The target is a putative lipoprotein from Bacillales, possibly a single domain of it: MKKIVIPTLSIILLFGCSYEDEQDELGELSSEPLEVEIFLEPDVQVDESVEVETEVTQGGKPVDDAHEVEFEIRVADTEEGIFIEAEPQGDGIYSISYSFAEDGIYEVQSHVTARGMHIMPVETVKVHP

The starting design is a 91-residue minibinder: QDERIFLLGRVKKKNNGSYNIEILTITPEELKSLSSSGDEYLGFFIPRSELDEDIQRQLEEIVEEFLRSPKEKYRRFAEVLREALERRRQQ

In silico complex, binder last:
């Protein structure tokens, strides 16, 4: 009986990482604070493409394996906006590229889950016509 | 595991530079629907449907470390969380 064997060379570690992250969280919460900051120009223009970044560190060290990093973008003082998944850039930086279609005052909030913590800093940005 | 909660401090910075923090225990669905403008949050993602004794003991140890944080926001969070955990033990 010949079963079709793995065509790939040696993909060794893939499945373990994604399936086992829950067990790490169940075992122990981290006692070091997770620090999360947003970097965003405070004043931007309508239709200008800007980089929105969040930096994730723990004990001064970058965290590159956050479980979840999203940006919520909403008009200030409103209930909901849109959510955009951030891309890891290395050195604890997660980012999106974004452009605002309308002028106004917005809030940008990152949603970060890492090291058993969940942290949601928020920044305000003024979008000029 | 299909049940998880967030244990969060909703953070409001006061005019005198100190922090007012409210402790919330909410589901992921509740967090998504939470209407909140200007508030930041910090806390824990708990892979349980409730705080069990093991998690509570871990949180009590973490609080002691956060009370020594150089960041006032974390010290205030730890103070409020400690009080909430103590009240929970009396229940």
């Amino acid at each position: 009986m010949k079963k079709i064997v793995i065509p790939t060379l040696s993909i060794i570690l893939l499945f373990g990482c994604s399936y086992e992250d829950e067990q790490d969280e169940l075992g122990e919460l981290s006692s070091e604070p997770l620090e999360v900051e947003i970097f965003l120009e405070p004043d931007v223009q309508v239709d200008e493409s800007v980089e929105v970044e969040t930096e994730v560190t723990q004990g001064g060290k970058p965290v590159d394996d956050a479980h979840e990093v999203e940006f919520e973008i909403r008009v200030a003082d409103t209930e909901e906006g849109i959510f955009i998944e951030a891309e890891p850039q290395g050195d604890g930086i997660y980012s999106i590229s974004y452009s605002f279609a309308e002028d106004g005052i917005y809030e940008v909030q990152s949603h970060v889950t890492a090291r058993g913590m969940h942290i949601m800093p928020v920044e305000t940005v003024k979008v000029h016509p | 595991q299909d049940e998880r909660i967030f244990l969060l401090g909703r953070v409001k910075k006061k005019n005198n530079g100190s922090y007012n923090i409210e402790i919330l225990t909410i589901t992921p669905e509740e967090l998504k629907s939470l209407s909140s403008s200007g508030d930041e949050y910090l806390g824990f993602f708990i892979p349980r449907s409730e705080l069990d004794e093991d998690i509570q003991r871990q949180l009590e140890e973490i609080v002691e470390e956060f009370l020594r944080s150089p960041k006032e926001k974390y010290r205030r969070f730890a103070e409020v969380l400690r009080e909430a955990l103590e009240r929970r033990r009396q229940q």

The site combines the edge of a target sheet with neighboring loops rich in acidic residues. The binder's third strand, Glu40 to Pro47, pairs backbone to backbone with the target's Gly116, His118 and Met120. Its first helix and the following loop reach the target's Glu70, Arg74, Glu107 and Gln109, while its second helix lies along target residues Leu29 to Pro33.

All structures here are modeled, so read every effect on binding as a prediction, not a measurement. Each round changes the binder and is judged against the current lead, the best design so far.

## Round 1

Does combining Gly43 to Gln, Phe45 to Thr, Arg48 to Tyr and Phe66 to Leu impair binding? Yes, predicted binding is severely impaired, and the starting design stays.

No reliable pose emerges. Gly43 and Phe45 pair with the target strand, Phe66 rests on the target's Pro33 and Met117, and Arg48 has no lasting contact. A side chain at 43 may crowd the pairing, but no single change can be blamed.

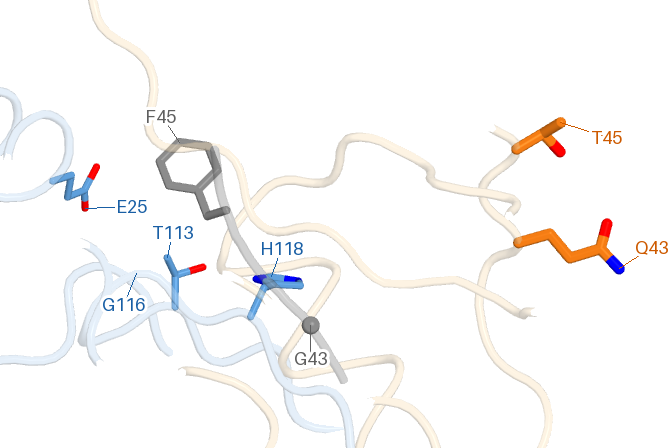
Phe45 to Thr and Gly43 to Gln, overlaid on the earlier pose near target Thr113, Gly116 and His118, with old side chains gray, new ones orange and target residues blue. The close-ups each come from a single predicted structure, whose polar contacts are dashed; the text goes by what most predictions agree on, which may be fewer bonds.

## Round 2

How does Gln58 to Asn compare with the current lead? It probably underperforms and is dropped.

In the second helix, Gln58 hydrogen-bonds to the backbone of the target's Leu29. The shorter Asn makes no lasting contact, and binder Leu59 also leaves Leu29. In this pose, the lost reach may loosen the helix's hold.

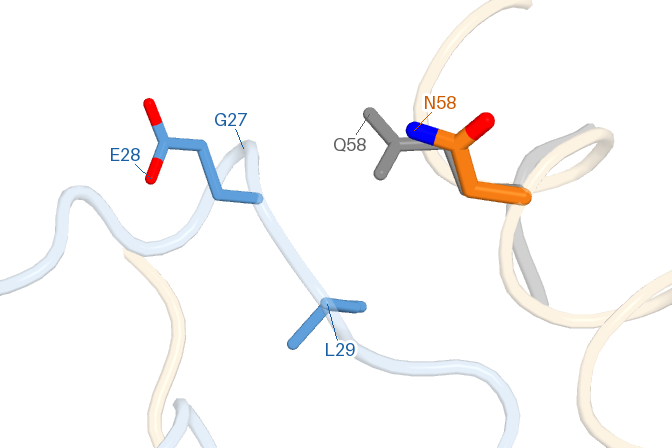
Gln58 to Asn beside target Gly27, Glu28 and Leu29.

## Round 3

Which binds more tightly, the Phe45 to Arg variant or the current lead? The variant is predicted to, and it takes over.

Like Phe, Arg45 lies against the target's Thr113 and bonds through its backbone to Gly116. The pose shifts: binder Lys32 gains target Phe83 and Glu40 gains target Val122, while Leu59 loses target Leu29. A positive charge plausibly suits this acidic surface, though Arg45 forms no salt bridge here.

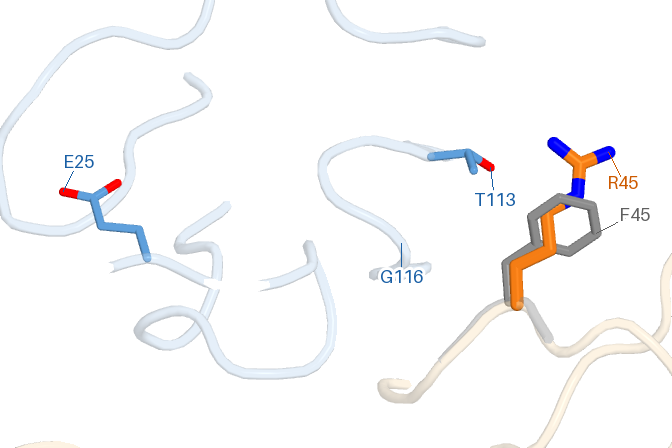
Phe45 to Arg near target Glu25, Thr113 and Gly116.

## Round 4

Is it true that Lys32 to Arg, Tyr41 to Phe, Asp52 to Asn and Phe66 to Trp together strengthen binding? Yes, predicted binding improves, and all four carry forward.

Arg32 keeps the salt bridge to target Glu70 and adds one to Glu68. Trp66 still covers target Pro33 and Met117 and, having a ring NH that Phe lacks, hydrogen-bonds to the backbone of target Ser31. Phe41 preserves the contacts with target Met120, and position 52 stays off the interface. As the pose shifts, Arg45 finds target Asp24, and Ile62 trades target Leu29 for Leu26. The credit belongs to the set.

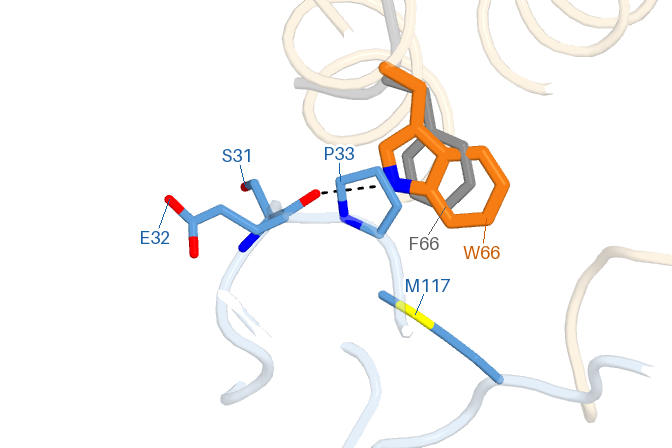
Phe66 to Trp beside target Ser31, Pro33 and Met117.

## Round 5

Does Asp54 to Ser help, hurt or do nothing? It is predicted to hurt badly and is discarded.

Neither residue makes lasting contact with the target, and binder Lys71 even gains target Glu35, so the contacts offer no explanation. Asp54 may help stabilize the start of the second helix.

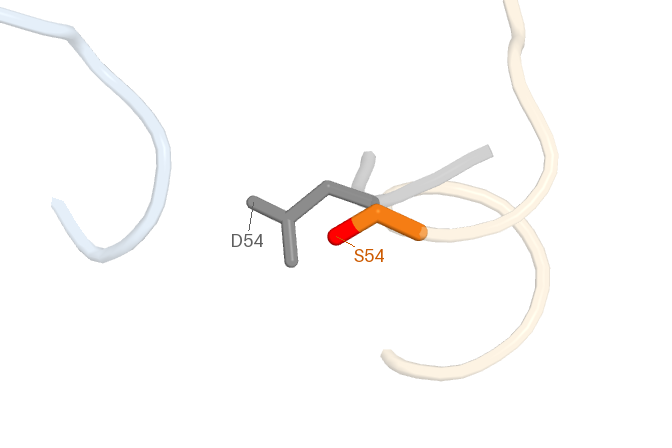
Asp54 to Ser, with no target residue close enough to draw.

## Round 6

Do Arg4 to Lys, Phe6 to His, Arg45 to Leu and Ser69 to Met impair binding? Yes, computed binding falls sharply, and the current lead stands.

Leu45 keeps its backbone bond and touches target His118, but gives up Arg's contacts with target Asp24, His67 and Thr113. His6 loses the packing on target His118, and position 4 loses a glancing contact. Met69 settles on target Pro33, but the losses apparently outweigh such gains.

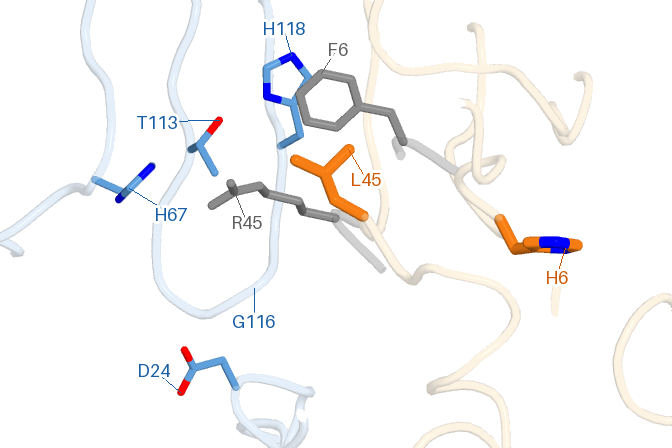
Arg45 to Leu and Phe6 to His near target Asp24, His67, Thr113 and His118.

## Round 7

How does a variant with Glu40 to His, Phe44 to Leu, Trp66 to Arg and Ser69 to Phe fare? It probably falls far short of the current lead and is set aside.

Its position on the target is uncertain. Glu40 had touched target Pro121, and Ser69 had grazed Pro33. Phe44 and Trp66 both pressed on target Met117, so removing both rings may strip a hydrophobic patch of its cover.

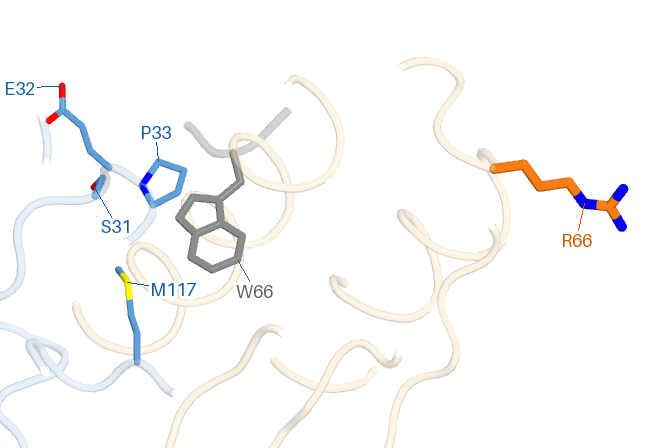
Trp66 to Arg, overlaid on the earlier pose near target Ser31, Pro33 and Met117.

## Round 8

Which binds more tightly, the current lead or a variant with Asp2 to Glu, Glu40 to Tyr, Phe41 to Tyr and Glu65 to Ala? The lead stays, by a wide predicted margin.

Tyr40 spreads over target Ile119 to Pro121, Tyr41 keeps Met120, and position 2 remains uninvolved. Ala65 removes a like-charge approach to target Glu32 but also the packing there. Arg45 loses its bonds to target Asp24 and His67, and Ile62 slips from target Leu26 to Leu29. Added local contact need not improve the whole.

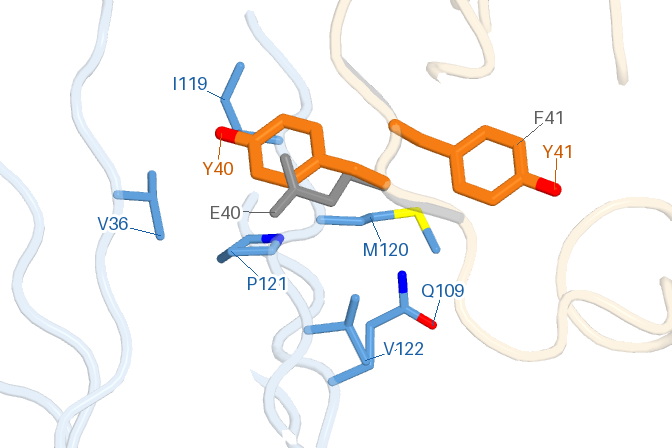
Glu40 to Tyr and Phe41 to Tyr near target Ile119, Met120 and Pro121.

## Round 9

Is it true that Thr25 to Glu strengthens binding? No, predicted binding gets much weaker, and Thr stays.

This second-strand position has no lasting target contact with either residue. Yet Arg45 loses target Asp24, and Leu59 and Ile62 leave target Leu26. The effect looks indirect, perhaps because Thr supports a strand better than Glu.

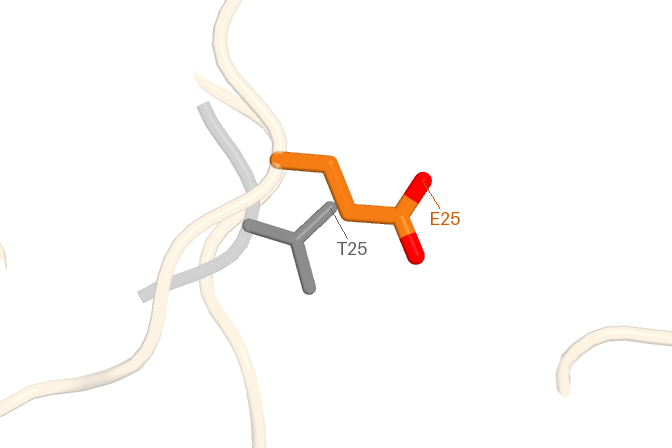
Thr25 to Glu, with no target residue near enough to show.

## Round 10

Is Phe41 to Gln helpful, harmful or neutral? It is predicted to be very harmful and is not kept.

The variant has no dependable pose. Phe41 both pairs with the backbone of target Met120 and packs against it, as Tyr does. Flexible, polar Gln probably cannot replace an aromatic face against methionine.

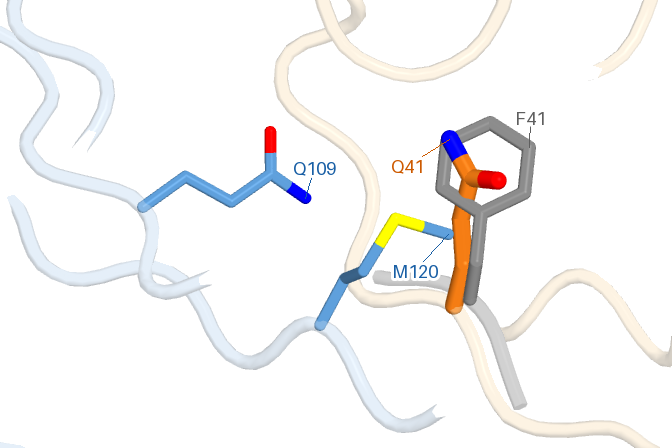
Phe41 to Gln beside target Gln109 and Met120.

## Round 11

Do Leu8 to Lys, Phe44 to Tyr, Lys71 to Tyr and Tyr74 to Val impair binding? Yes, greatly by prediction, so the current lead remains.

No convincing complex forms. Leu8 had rested on target His118, Phe44 on Leu26 and Met117, and Tyr74 on Pro33 while bonding to the Leu34 backbone. Lys71 only brushed target Glu35. Adding polarity to packed positions and shrinking Tyr74 could each contribute.

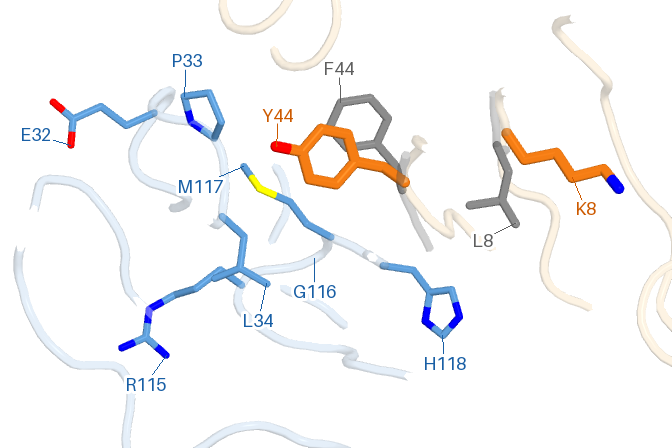
Phe44 to Tyr and Leu8 to Lys, overlaid on the earlier pose near target Met117 and His118.

## Round 12

How do Ser36 to Thr, Asp39 to Ser, Gln58 to Arg and Glu65 to Val measure up together? They probably outperform the current lead, and all four are adopted.

Thr36 adds a hydrogen bond to target Arg74, and Ser39 keeps the backbone bond to target Gln109. Arg58 retains target Leu26 and adds bonds to Ser31 and the Gly27 backbone. Val65 packs on target Ser31 and Glu32 without Glu's repulsion. Reduced negative charge may help, although no change is tested alone.

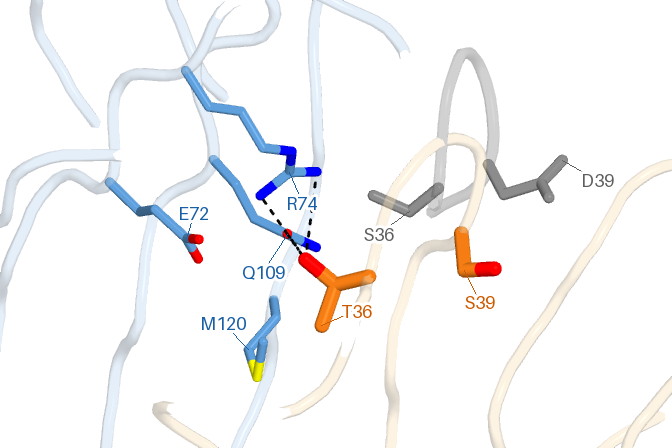
Ser36 to Thr and Asp39 to Ser near target Glu72, Arg74 and Gln109.

## Round 13

Which binds more tightly, the current lead or a variant with Phe6 to Tyr, Phe44 to Arg, Arg58 to Phe and Val65 to Ile? The lead is strongly favored by prediction and is retained.

The variant cannot be placed with confidence. Phe6 had packed on target His118, while Arg58 and Val65 met the target loop around Ser31. Putting charged Arg44 against target Leu26 and Met117 is a plausible but unproven cause.

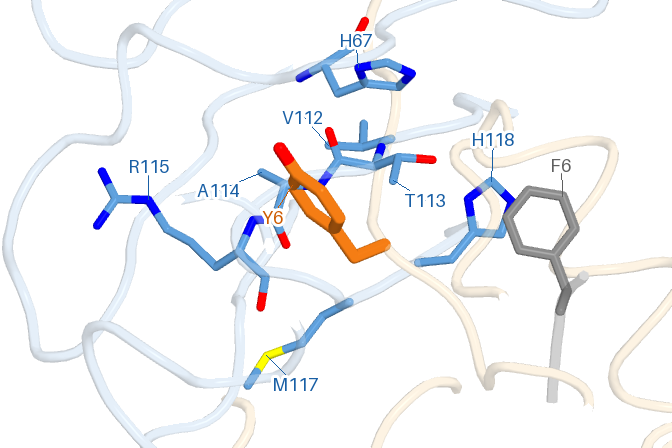
Phe6 to Tyr, overlaid on the earlier pose near target His67, Thr113 and His118.

## Round 14

Is it true that Arg58 to Asn strengthens binding? No, predicted binding is essentially unchanged, and Arg stays.

Asn58 loses the hydrogen bonds and only grazes target Leu26 and Gly27, so those bonds appear dispensable. Asn here was a setback in round 2; the rest of the interface may now compensate.

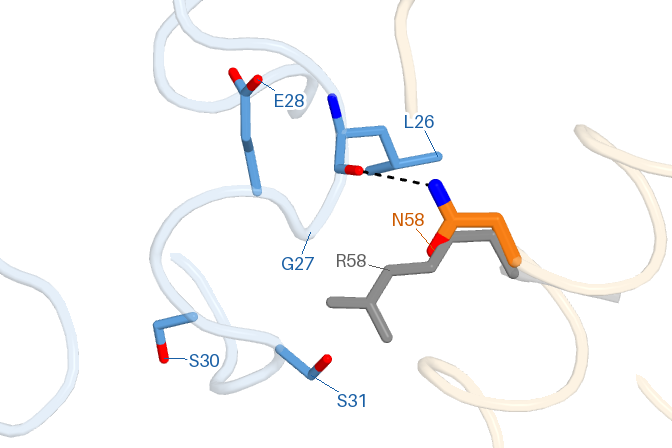
Arg58 to Asn near target Leu26, Gly27 and Ser31.

## Round 15

Do Arg32 to Pro, Thr36 to Ser, Val65 to Gln and Trp66 to Glu help, hurt or do nothing? They are expected to hurt heavily and are discarded.

No trustworthy pose results. Thr36 had bonded to target Arg74, and Val65 had packed on target Ser31 and Glu32. Pro32 cannot bridge to target Glu70 and may distort the first helix, while Glu66 offers a charge where target Pro33 and Met117 met a ring.

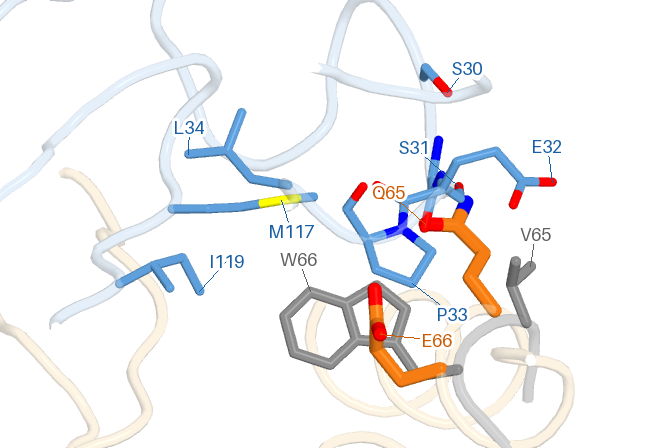
Trp66 to Glu and Val65 to Gln, overlaid on the earlier pose near target Glu32, Pro33 and Met117.

## Round 16

Do Arg4 to Leu, Phe41 to Tyr, Val65 to Ser and Trp66 to Phe impair binding? Yes, modeled binding drops steeply, and the current lead holds.

Position 4 stays marginal, and Tyr41 keeps target Met120. Phe66 loses the bond to the target's Ser31 backbone, while Ser65 gains one at the expense of packing. The pose shifts, and Phe44, Leu59 and Ile62 all leave target Leu26, a loss that new contacts with Leu29 apparently cannot offset.

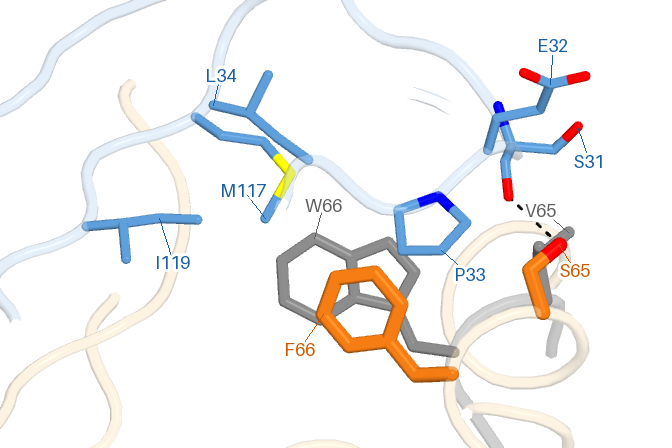
Trp66 to Phe and Val65 to Ser near target Ser31, Pro33 and Met117.

## What the target wants

The best design comes from round 12 and also carries the changes of rounds 3 and 4. It has a confidently modeled interface and is predicted to bind far better than the start: QDERIFLLGRVKKKNNGSYNIEILTITPEELRSLSTSGSEFLGFRIPRSELNEDIQRRLEEIVEVWLRSPKEKYRRFAEVLREALERRRQQ

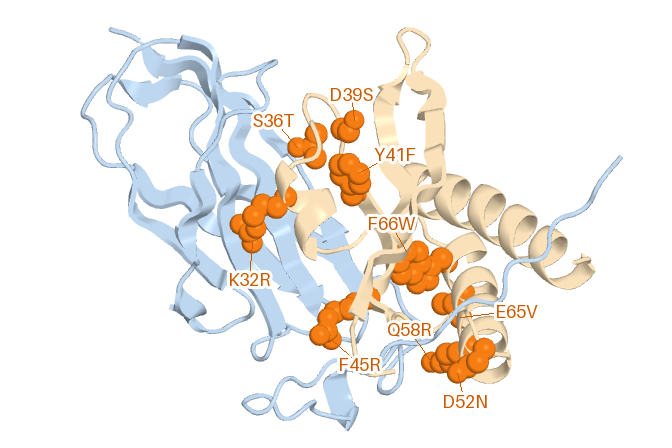
The final complex, with the target pale blue, the binder pale orange and side chains that differ from the start as orange spheres.

The predictions favor a binder strand paired with the target's Gly116, His118 and Met120. It carries an aromatic ring at 41, preferably Phe, with Gly43 left in place and Arg at 45. Around it, they favor nonpolar cover: binder Phe6 and Leu8 on target His118; Phe44, Leu59 and Ile62 on target Leu26; and Trp66 and Tyr74 on target Pro33, with Phe44 and Trp66 sharing target Met117.

At the edges, the favored design has Arg32 facing target Glu70, small residues at 36 to 39 bonding to target Arg74, Glu107 and Gln109, and uncharged Val65 beside target Glu32. Position 58 accepts Arg or Asn in this setting.

The predictions argue against Gln at 41 and, less directly because the changes came in groups, against charges at 8, 44 or 66 and poses that abandon target Leu26. They also favor keeping binder Thr25 and Asp54, which matter despite making no lasting contact with the target.